# Nanobody side chains at a mixed polar and nonpolar surface of RelE

The site considered here on the addiction module toxin RelE posed a problem of mixed chemistry. Nonpolar side chains from its strands and a helix lay among acidic residues, so a binder had to cover hydrophobic surface without leaving charges stripped of water and unpaired. All structures and outcomes described here were computed, and none was tested experimentally.

Target sequence: MIEYSDNFLKEAKKLSKKYKLLKTDLKQAVNEILDNQDLGVYLGCDLYKKRVKNSSIPTGKSGGFRIIIYKQVEEKIILISIYSKNDKESLTDEELSELVNLHFNK

Starting nanobody: ELQLVESGGGLVQAGGSLTVSCAASGFTVRFVSMHWSRQAPGKERELVATIRLDGRITYADTVKGRFTISRDNAKNTLYLQMNSLKPEDTAMYYCARDEFRRPGKPYWGQGTQVTVSG

Here is the predicted structure of the unmutated complex.
Amino acid sequence: MIEYSDNFLKEAKKLSKKYKLLKTDLKQAVNEILDNQDLGVYLGCDLYKKRVKNSSIPTGKSGGFRIIIYKQVEEKIILISIYSKNDKESLTDEELSELVNLHFNK
Amino acid sequence: ELQLVESGGGLVQAGGSLTVSCAASGFTVRFVSMHWSRQAPGKERELVATIRLDGRITYADTVKGRFTISRDNAKNTLYLQMNSLKPEDTAMYYCARDEFRRPGKPYWGQGTQVTVSG
Repeated sequence: MIEYSDNFLKEAKKLSKKYKLLKTDLKQAVNEILDNQDLGVYLGCDLYKKRVKNSSIPTGKSGGFRIIIYKQVEEKIILISIYSKNDKESLTDEELSELVNLHFNK
Repeated sequence: ELQLVESGGGLVQAGGSLTVSCAASGFTVRFVSMHWSRQAPGKERELVATIRLDGRITYADTVKGRFTISRDNAKNTLYLQMNSLKPEDTAMYYCARDEFRRPGKPYWGQGTQVTVSG
């Protein structure tokens, strides 16, 4: 089961204004998660970072998406953040922890 | 500089209780997953209790129902309350943080000895 945090939805909406193919890219990423259990690279603390192709930019250009995933239990996955490499290099440990806390303590 | 300092270990009678503490500096305990591990002489280190980012707590089967992990965010300190202690609980107890993926290894404290006599 895949859940989407409020923060993820907000970030996705903002990116979709700039990148018109975002919905297609997200659909592909979600299919990879569901079909292949591909969460990307483990970050520690039950967090993963998945690289997602940005189809809205030319091939070979920097600016692919990153999706931060929190795996709560075996069958429950929360997408907590999405960003473009152009906008941010990475999230700090504090930022990651606060996004998880925000989702679970609404 | 990251530092974890365990304390509160000692000698205790079987059936007794003891609380060990882990004072953290250089980071905030609520922003990482934290755990207690222990190592008895001649044995491998074993995971005892974990508290995760979402607040989930898990215990090893060998201590479930007897041990309680907690944290005090104001004091930046992790605790392990150990009740109904058995001689088999004799070990060096270490607190640790689960490392966000970085070059390097999980950070461990120096440990505090708990000895349970029959």

Residues were numbered sequentially along each chain, without an antibody numbering scheme. In the starting model, the binder's CDR1 lay against the target helix around Ser97, CDR2 reached target Asp46, Tyr70 and Gln72, and CDR3 covered target Leu43, Cys45 and Leu96. Each candidate was made from the running best and compared with it.

## CDR3 and neighbouring loop contacts

The first candidate carried isoleucine in place of Phe100, a CDR3 residue that rested against target Cys45, Leu47, Asp93 and Leu96. It was predicted to bind better and became the running best. Isoleucine kept the same partners, although binder Phe31 lost some helix packing and binder Asp98 lost its hydrogen bond to the target Cys45 backbone. A compact, branched side chain may have fitted this mostly nonpolar patch more easily, but the contacts did not explain the gain.

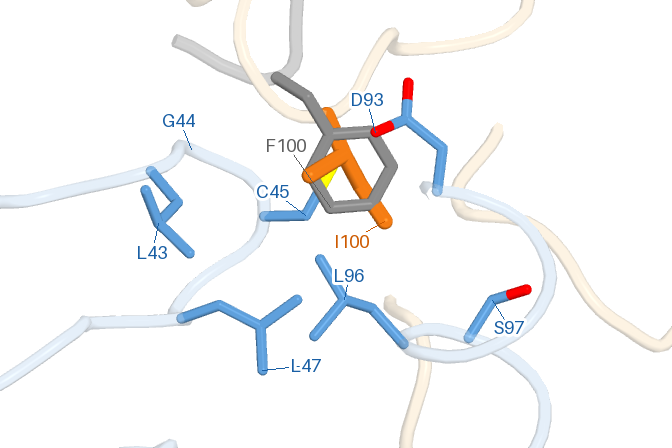
Isoleucine (orange) in place of binder Phe100 (gray), with target residues including Cys45, Leu47, Asp93 and Leu96 in blue. These views use one predicted model apiece and draw its polar contacts as dashes; the text goes by what most predictions agree on, which may be fewer bonds.

The next candidate combined tryptophan in place of Leu53 in CDR2 with aspartate in place of Ile100. The leucine had touched target Cys45, Tyr70 and Val100, while the isoleucine occupied the patch just described. Predicted binding was far weaker, and the binder could not be placed reliably. Crowding by the indole or burial of a carboxylate near target Asp93 could each have been responsible.

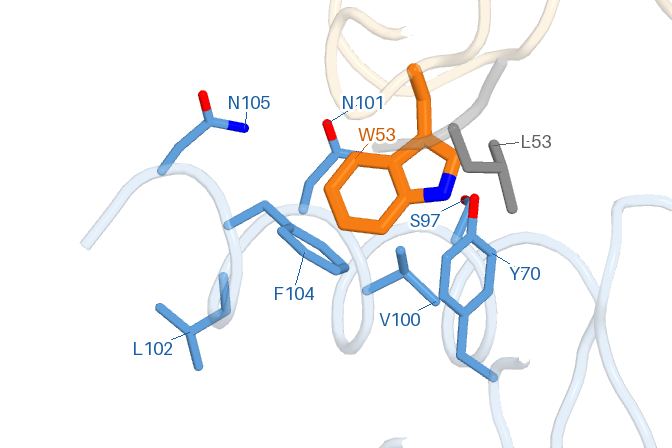
Tryptophan in place of binder Leu53, overlaid on the earlier pose near target Tyr70, Val100 and Phe104.

Leucine in place of Phe31 in CDR1 was then paired with tryptophan in place of Arg101 in CDR3. In the running best, the phenylalanine made backbone hydrogen bonds to target Ser97 and Asn101 and leaned on the latter. The arginine hydrogen-bonded to the backbone at target Leu43 and Leu91 and formed a salt bridge with target Asp93.

This candidate was a better predicted binder, and both mutations were carried forward. Leucine only grazed the helix. Tryptophan preserved the hydrogen bonds and lay against target Leu43, Ser90, Asp93 and Leu96, while binder Ser33 and Pro103 also gained packing. The indole plausibly helped by offering a broad nonpolar face together with a hydrogen bond donor, though neither mutation was tested alone.

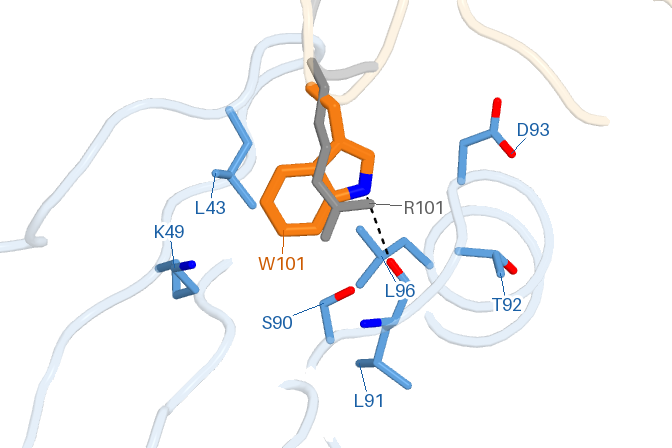
Tryptophan in place of binder Arg101, beside target Leu43, Ser90, Leu91, Asp93 and Leu96.

## CDR1 at the helix and CDR3 at the strand

Histidine in place of Arg30 altered a CDR1 residue that only brushed target Asn101. The candidate ranked far worse and yielded no dependable model of the complex. So slight a contact did not account for the loss, although the arginine's charge may have offered longer-range attraction to this acidic surface.

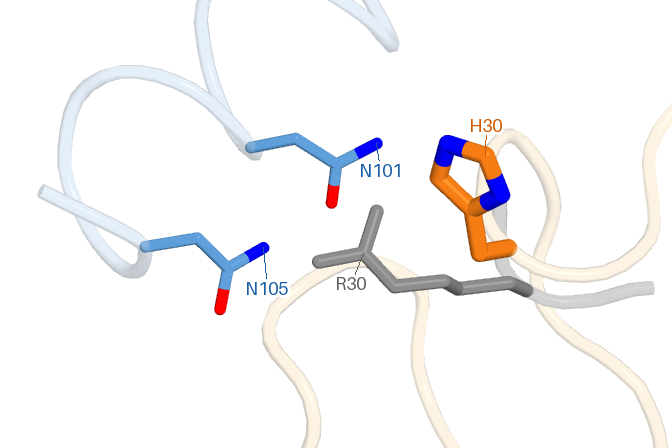
Histidine in place of binder Arg30, near target Asn101 and Asn105.

In CDR3, arginine in place of Pro103 replaced a ring that sat against target Tyr42 and Leu43. The mutation was predicted to weaken binding greatly. Arginine made only glancing contact along target Val41 to Gly44, although binder Leu31 gained packing against target Ser97. The flexible side chain probably reproduced neither proline's close fit nor its restraint of the loop.

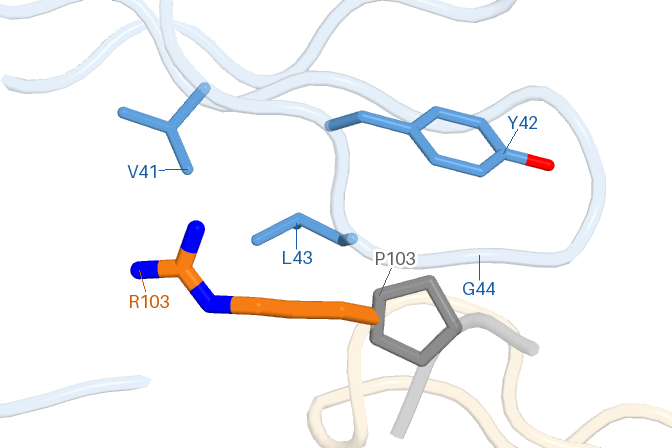
Arginine in place of binder Pro103, alongside target Val41, Tyr42, Leu43 and Gly44.

Another candidate had tyrosine in place of Leu31, which lightly touched target Ser97 and Asn101, and threonine in place of Leu53, which contacted target Cys45, Tyr70 and Val100. It was a much poorer predicted binder, with an uncertain placement. Threonine may have left nonpolar surface uncovered, or tyrosine may have sat badly against the helix; their effects could not be separated.

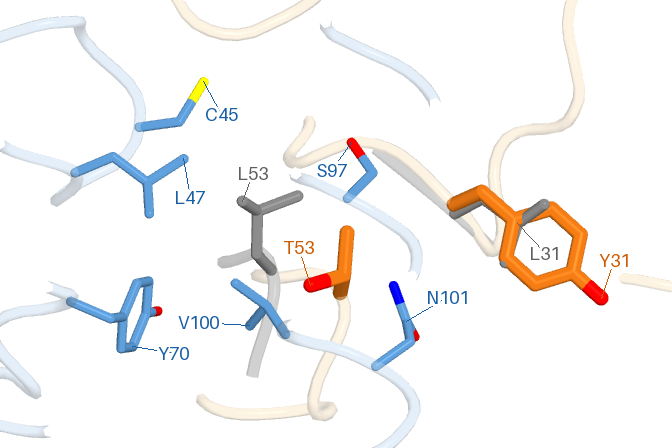
Threonine in place of binder Leu53 and tyrosine in place of binder Leu31, overlaid on the earlier pose near target Cys45, Tyr70, Ser97 and Asn101.

## CDR2 around target Asp46 and Tyr70

Isoleucine in place of Arg52 changed a CDR2 residue that formed a salt bridge with target Asp46 and lay along target Val73. The candidate was predicted to bind far worse, and no trustworthy pose emerged. Isoleucine could supply nonpolar surface but had neither arginine's reach nor its charge, which suggested that the ion pair mattered.

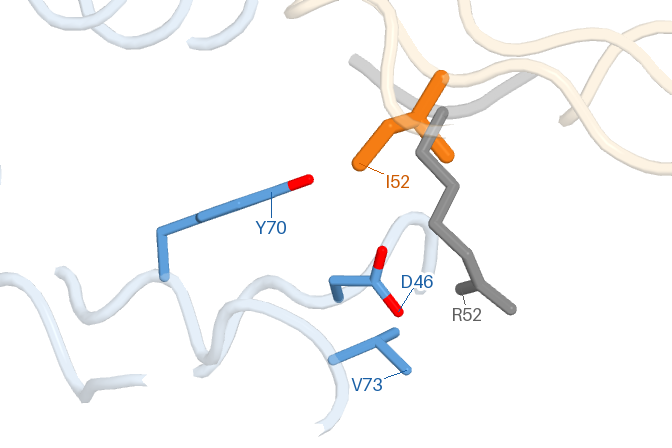
Isoleucine in place of binder Arg52, superimposed on the earlier pose beside target Asp46, Tyr70 and Val73.

Histidine in place of Asp54 came next. This CDR2 aspartate hydrogen-bonded to target Tyr70 and Gln72 through its side chain, bonded to the tyrosine through its backbone as well, and rested against target Tyr70 and Phe104. Predicted binding was much weaker. Histidine retained the aromatic contacts and a side-chain bond to the tyrosine, but lost the backbone bond and the link to the glutamine. Binder Arg52, Arg56 and Trp101 each lost some packing, while binder Leu53 gained a backbone bond to target Asn101. The larger ring apparently disturbed a network suited to a short carboxylate.

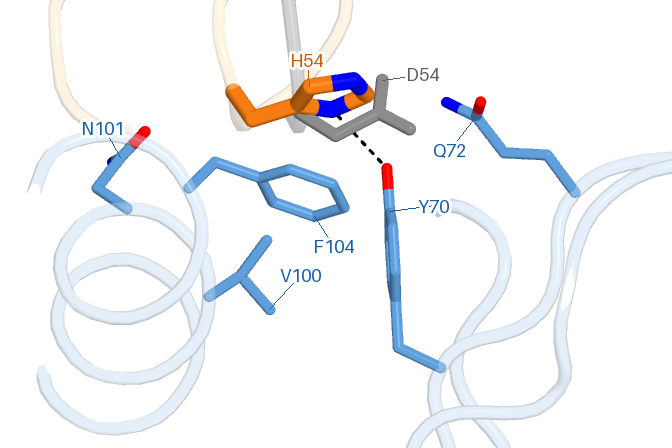
Histidine in place of binder Asp54, with target Tyr70, Gln72 and Phe104.

With methionine in place of Asp54, the same partner of target Tyr70 and Gln72 became a flexible thioether. This candidate ranked far worse, and its position on the target was unresolved. Methionine often sits well against aromatic rings, but it accepts hydrogen bonds poorly and probably could not stand in for the carboxylate.

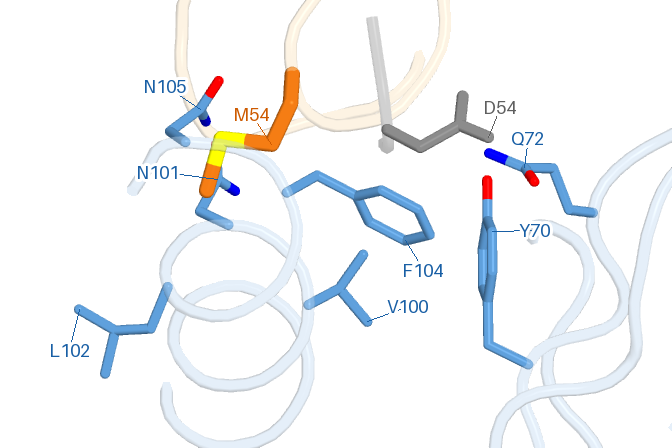
Methionine in place of binder Asp54, overlaid on the earlier pose near target Tyr70, Gln72 and Phe104.

## Contacts with the target's aromatic residues

Glutamine in place of Leu31 was combined with threonine in place of Pro103. The leucine had skimmed target Ser97 and Asn101, and the proline had lain against target Tyr42 and Leu43. Together the mutations were predicted to weaken binding sharply, leaving no reliable contacts to inspect. Both made a nonpolar position more polar, and either could have caused the loss.

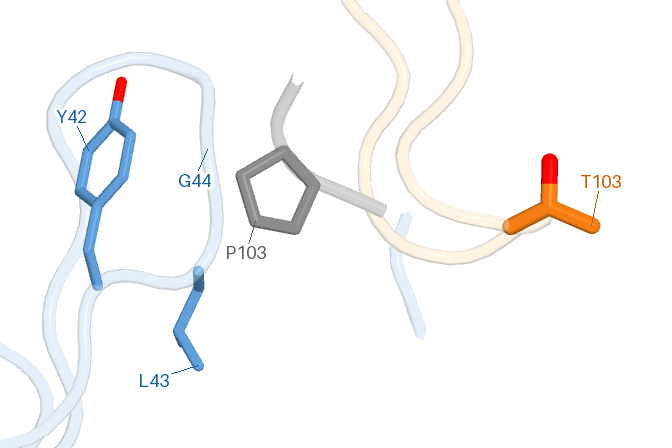
Threonine in place of binder Pro103, set on the earlier pose beside target Tyr42, Leu43 and Gly44.

Tryptophan in place of Pro103 presented a larger ring system to the proline's partners, target Tyr42 and Leu43. The result was a far poorer predicted binder without a well-defined pose. As with arginine at this position, the likely explanation was that proline's small size or backbone constraint counted; hydrophobic character alone did not seem sufficient.

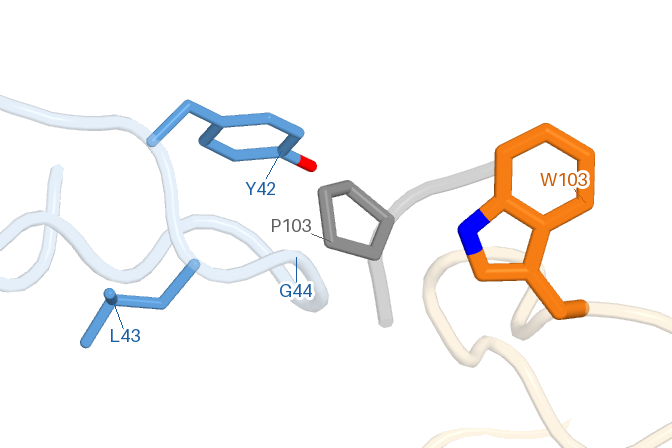
Tryptophan in place of binder Pro103, overlaid on the earlier pose at target Tyr42, Leu43 and Gly44.

In CDR2, phenylalanine in place of Asp54 put an aromatic ring where the aspartate had met target Tyr70, Gln72 and Phe104. The candidate was predicted to bind much worse and could not be positioned with confidence. Any opportunity for ring stacking was presumably outweighed by added bulk and the loss of side-chain hydrogen bonding.

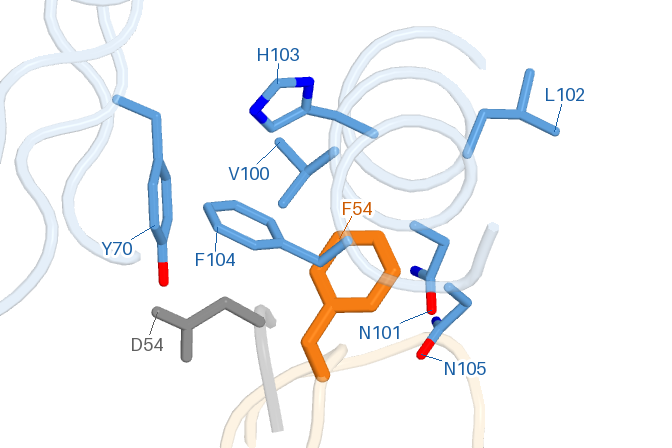
Phenylalanine in place of binder Asp54, superimposed on the earlier pose near target Tyr70, Val100 and Phe104.

## CDR1 and CDR2 near the helix

Serine in place of Val32 changed a CDR1 residue that had no persistent contact with the target. Predicted binding was stronger, and this candidate became the running best. Serine made no steady contact either, but the interface shifted elsewhere. Binder Leu31 settled against target Asn101, and target Asp93 gained a salt bridge from binder Arg97 and a backbone hydrogen bond from binder Ile100. That aspartate also lost its packing with binder Trp101 and was no longer close to the like charge of binder Glu99. The benefit therefore seemed indirect, perhaps arising from a small rearrangement of the loops.

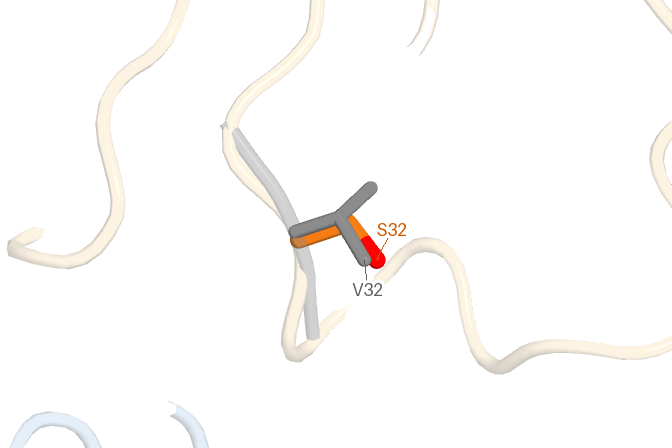
Serine in place of binder Val32, with no target residue near enough to be drawn.

On this background, asparagine in place of Leu31 altered a residue that contacted target Asn101 and made a backbone hydrogen bond to target Ser97. The candidate ranked far worse, with no dependable binding geometry. Since the two side chains are similar in size, the result pointed to a preference for nonpolar character, consistent with the earlier candidate containing glutamine here.

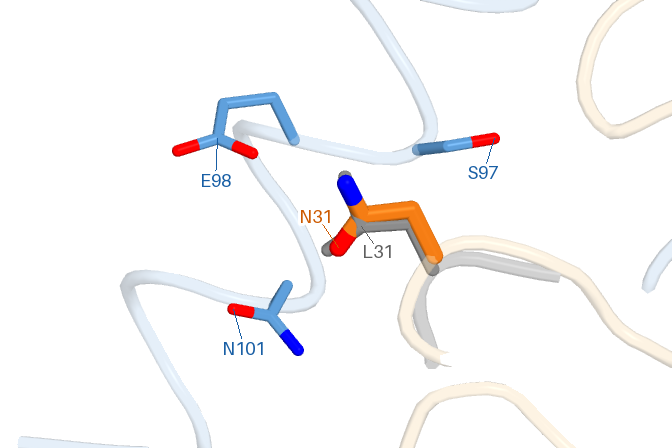
Asparagine in place of binder Leu31, overlaid on the earlier pose beside target Ser97, Glu98 and Asn101.

Isoleucine in place of Asp54 introduced a branched hydrocarbon where the aspartate still engaged target Tyr70, Gln72 and Phe104. Predicted binding was far weaker, and the arrangement of the complex was uncertain. Every replacement tried here was larger and lacked the carboxylate, so size, charge and hydrogen bonding may all have contributed.

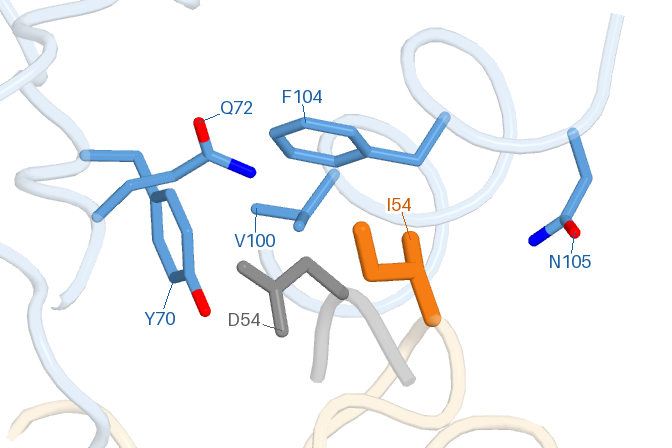
Isoleucine in place of binder Asp54, set on the earlier pose near target Tyr70, Gln72 and Phe104.

## Around target Leu91, Asp93 and Glu74

Tyrosine in place of Trp101 exchanged one CDR3 aromatic residue for another. The tryptophan had touched target Leu43, Lys49, Ser90 and Leu96 and bonded to the backbone at target Leu43 and Leu91. Predicted binding was essentially unchanged, and the running best was retained. Tyrosine preserved those hydrogen bonds and lay against target Leu43, Leu91 and Leu96, suggesting that either donor-bearing ring could serve.

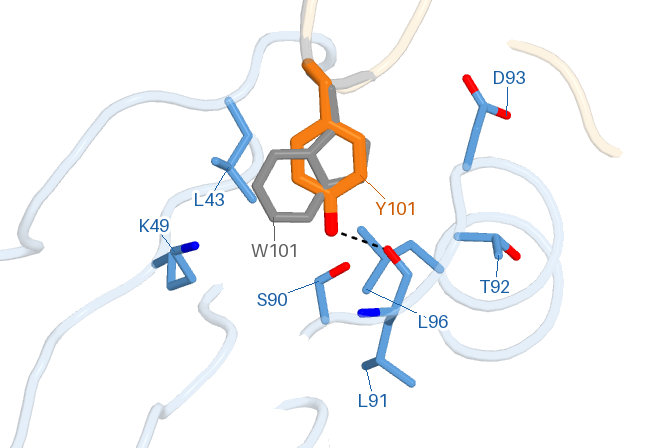
Tyrosine in place of binder Trp101, with target Leu43, Lys49, Ser90, Leu91 and Leu96.

Lysine in place of Arg56 in CDR2 was paired with lysine in place of Arg97 in CDR3. The arginines had formed salt bridges with target Glu74 and Asp93, respectively. The candidate ranked about the same and was not carried forward. Binder Lys97 kept its salt bridge, whereas binder Lys56 merely brushed target Gln72, and binder Glu99 again approached target Asp93. The bridge to target Glu74 thus appeared dispensable, at least in this pairing.

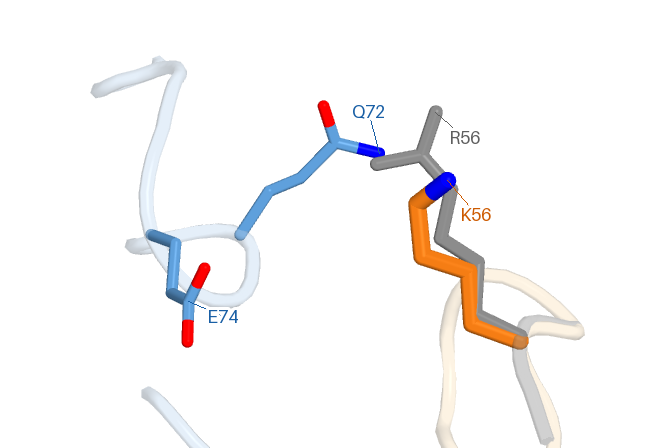
Lysine in place of binder Arg56, near target Gln72 and Glu74.

## The interface as a whole

The best design overall carried leucine in place of Phe31, serine in place of Val32, isoleucine in place of Phe100 and tryptophan in place of Arg101. It was predicted to bind far better than the start, and its interface was modelled with confidence.

Final nanobody: ELQLVESGGGLVQAGGSLTVSCAASGFTVRLSSMHWSRQAPGKERELVATIRLDGRITYADTVKGRFTISRDNAKNTLYLQMNSLKPEDTAMYYCARDEIWRPGKPYWGQGTQVTVSG

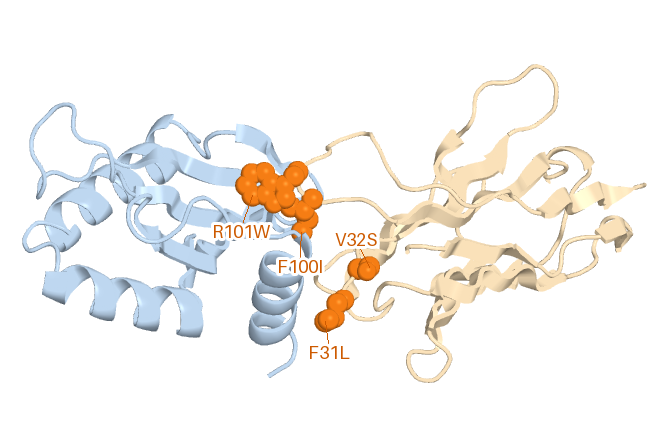
The final complex, with the target in pale blue, the binder in pale orange and side chains that differ from the start as orange spheres.

In CDR2, the predictions favored specific polar partners: binder Arg52 opposite target Asp46, and binder Asp54 bonded to target Tyr70 and Gln72, with the nonpolar binder Leu53 between them. In CDR3, they favored a compact hydrophobic residue at position 100 against target Cys45, Leu47 and Leu96, tryptophan or tyrosine at 101 reaching the target Leu91 backbone, and proline at 103 against target Tyr42 and Leu43. Either arginine or lysine at binder position 97 could pair with target Asp93. In CDR1, they favored arginine at 30, a nonpolar residue at 31 and serine at 32, even though the serine made no steady contact itself.

The predictions argued against bulkier or nonpolar replacements for binder Asp54, large side chains at binder position 103, a polar amide at binder position 31, and loss of the charge on binder Arg30 or Arg52. Resizing binder Leu53 and placing an acid at binder position 100 also looked unfavorable, although that evidence came only from paired mutations.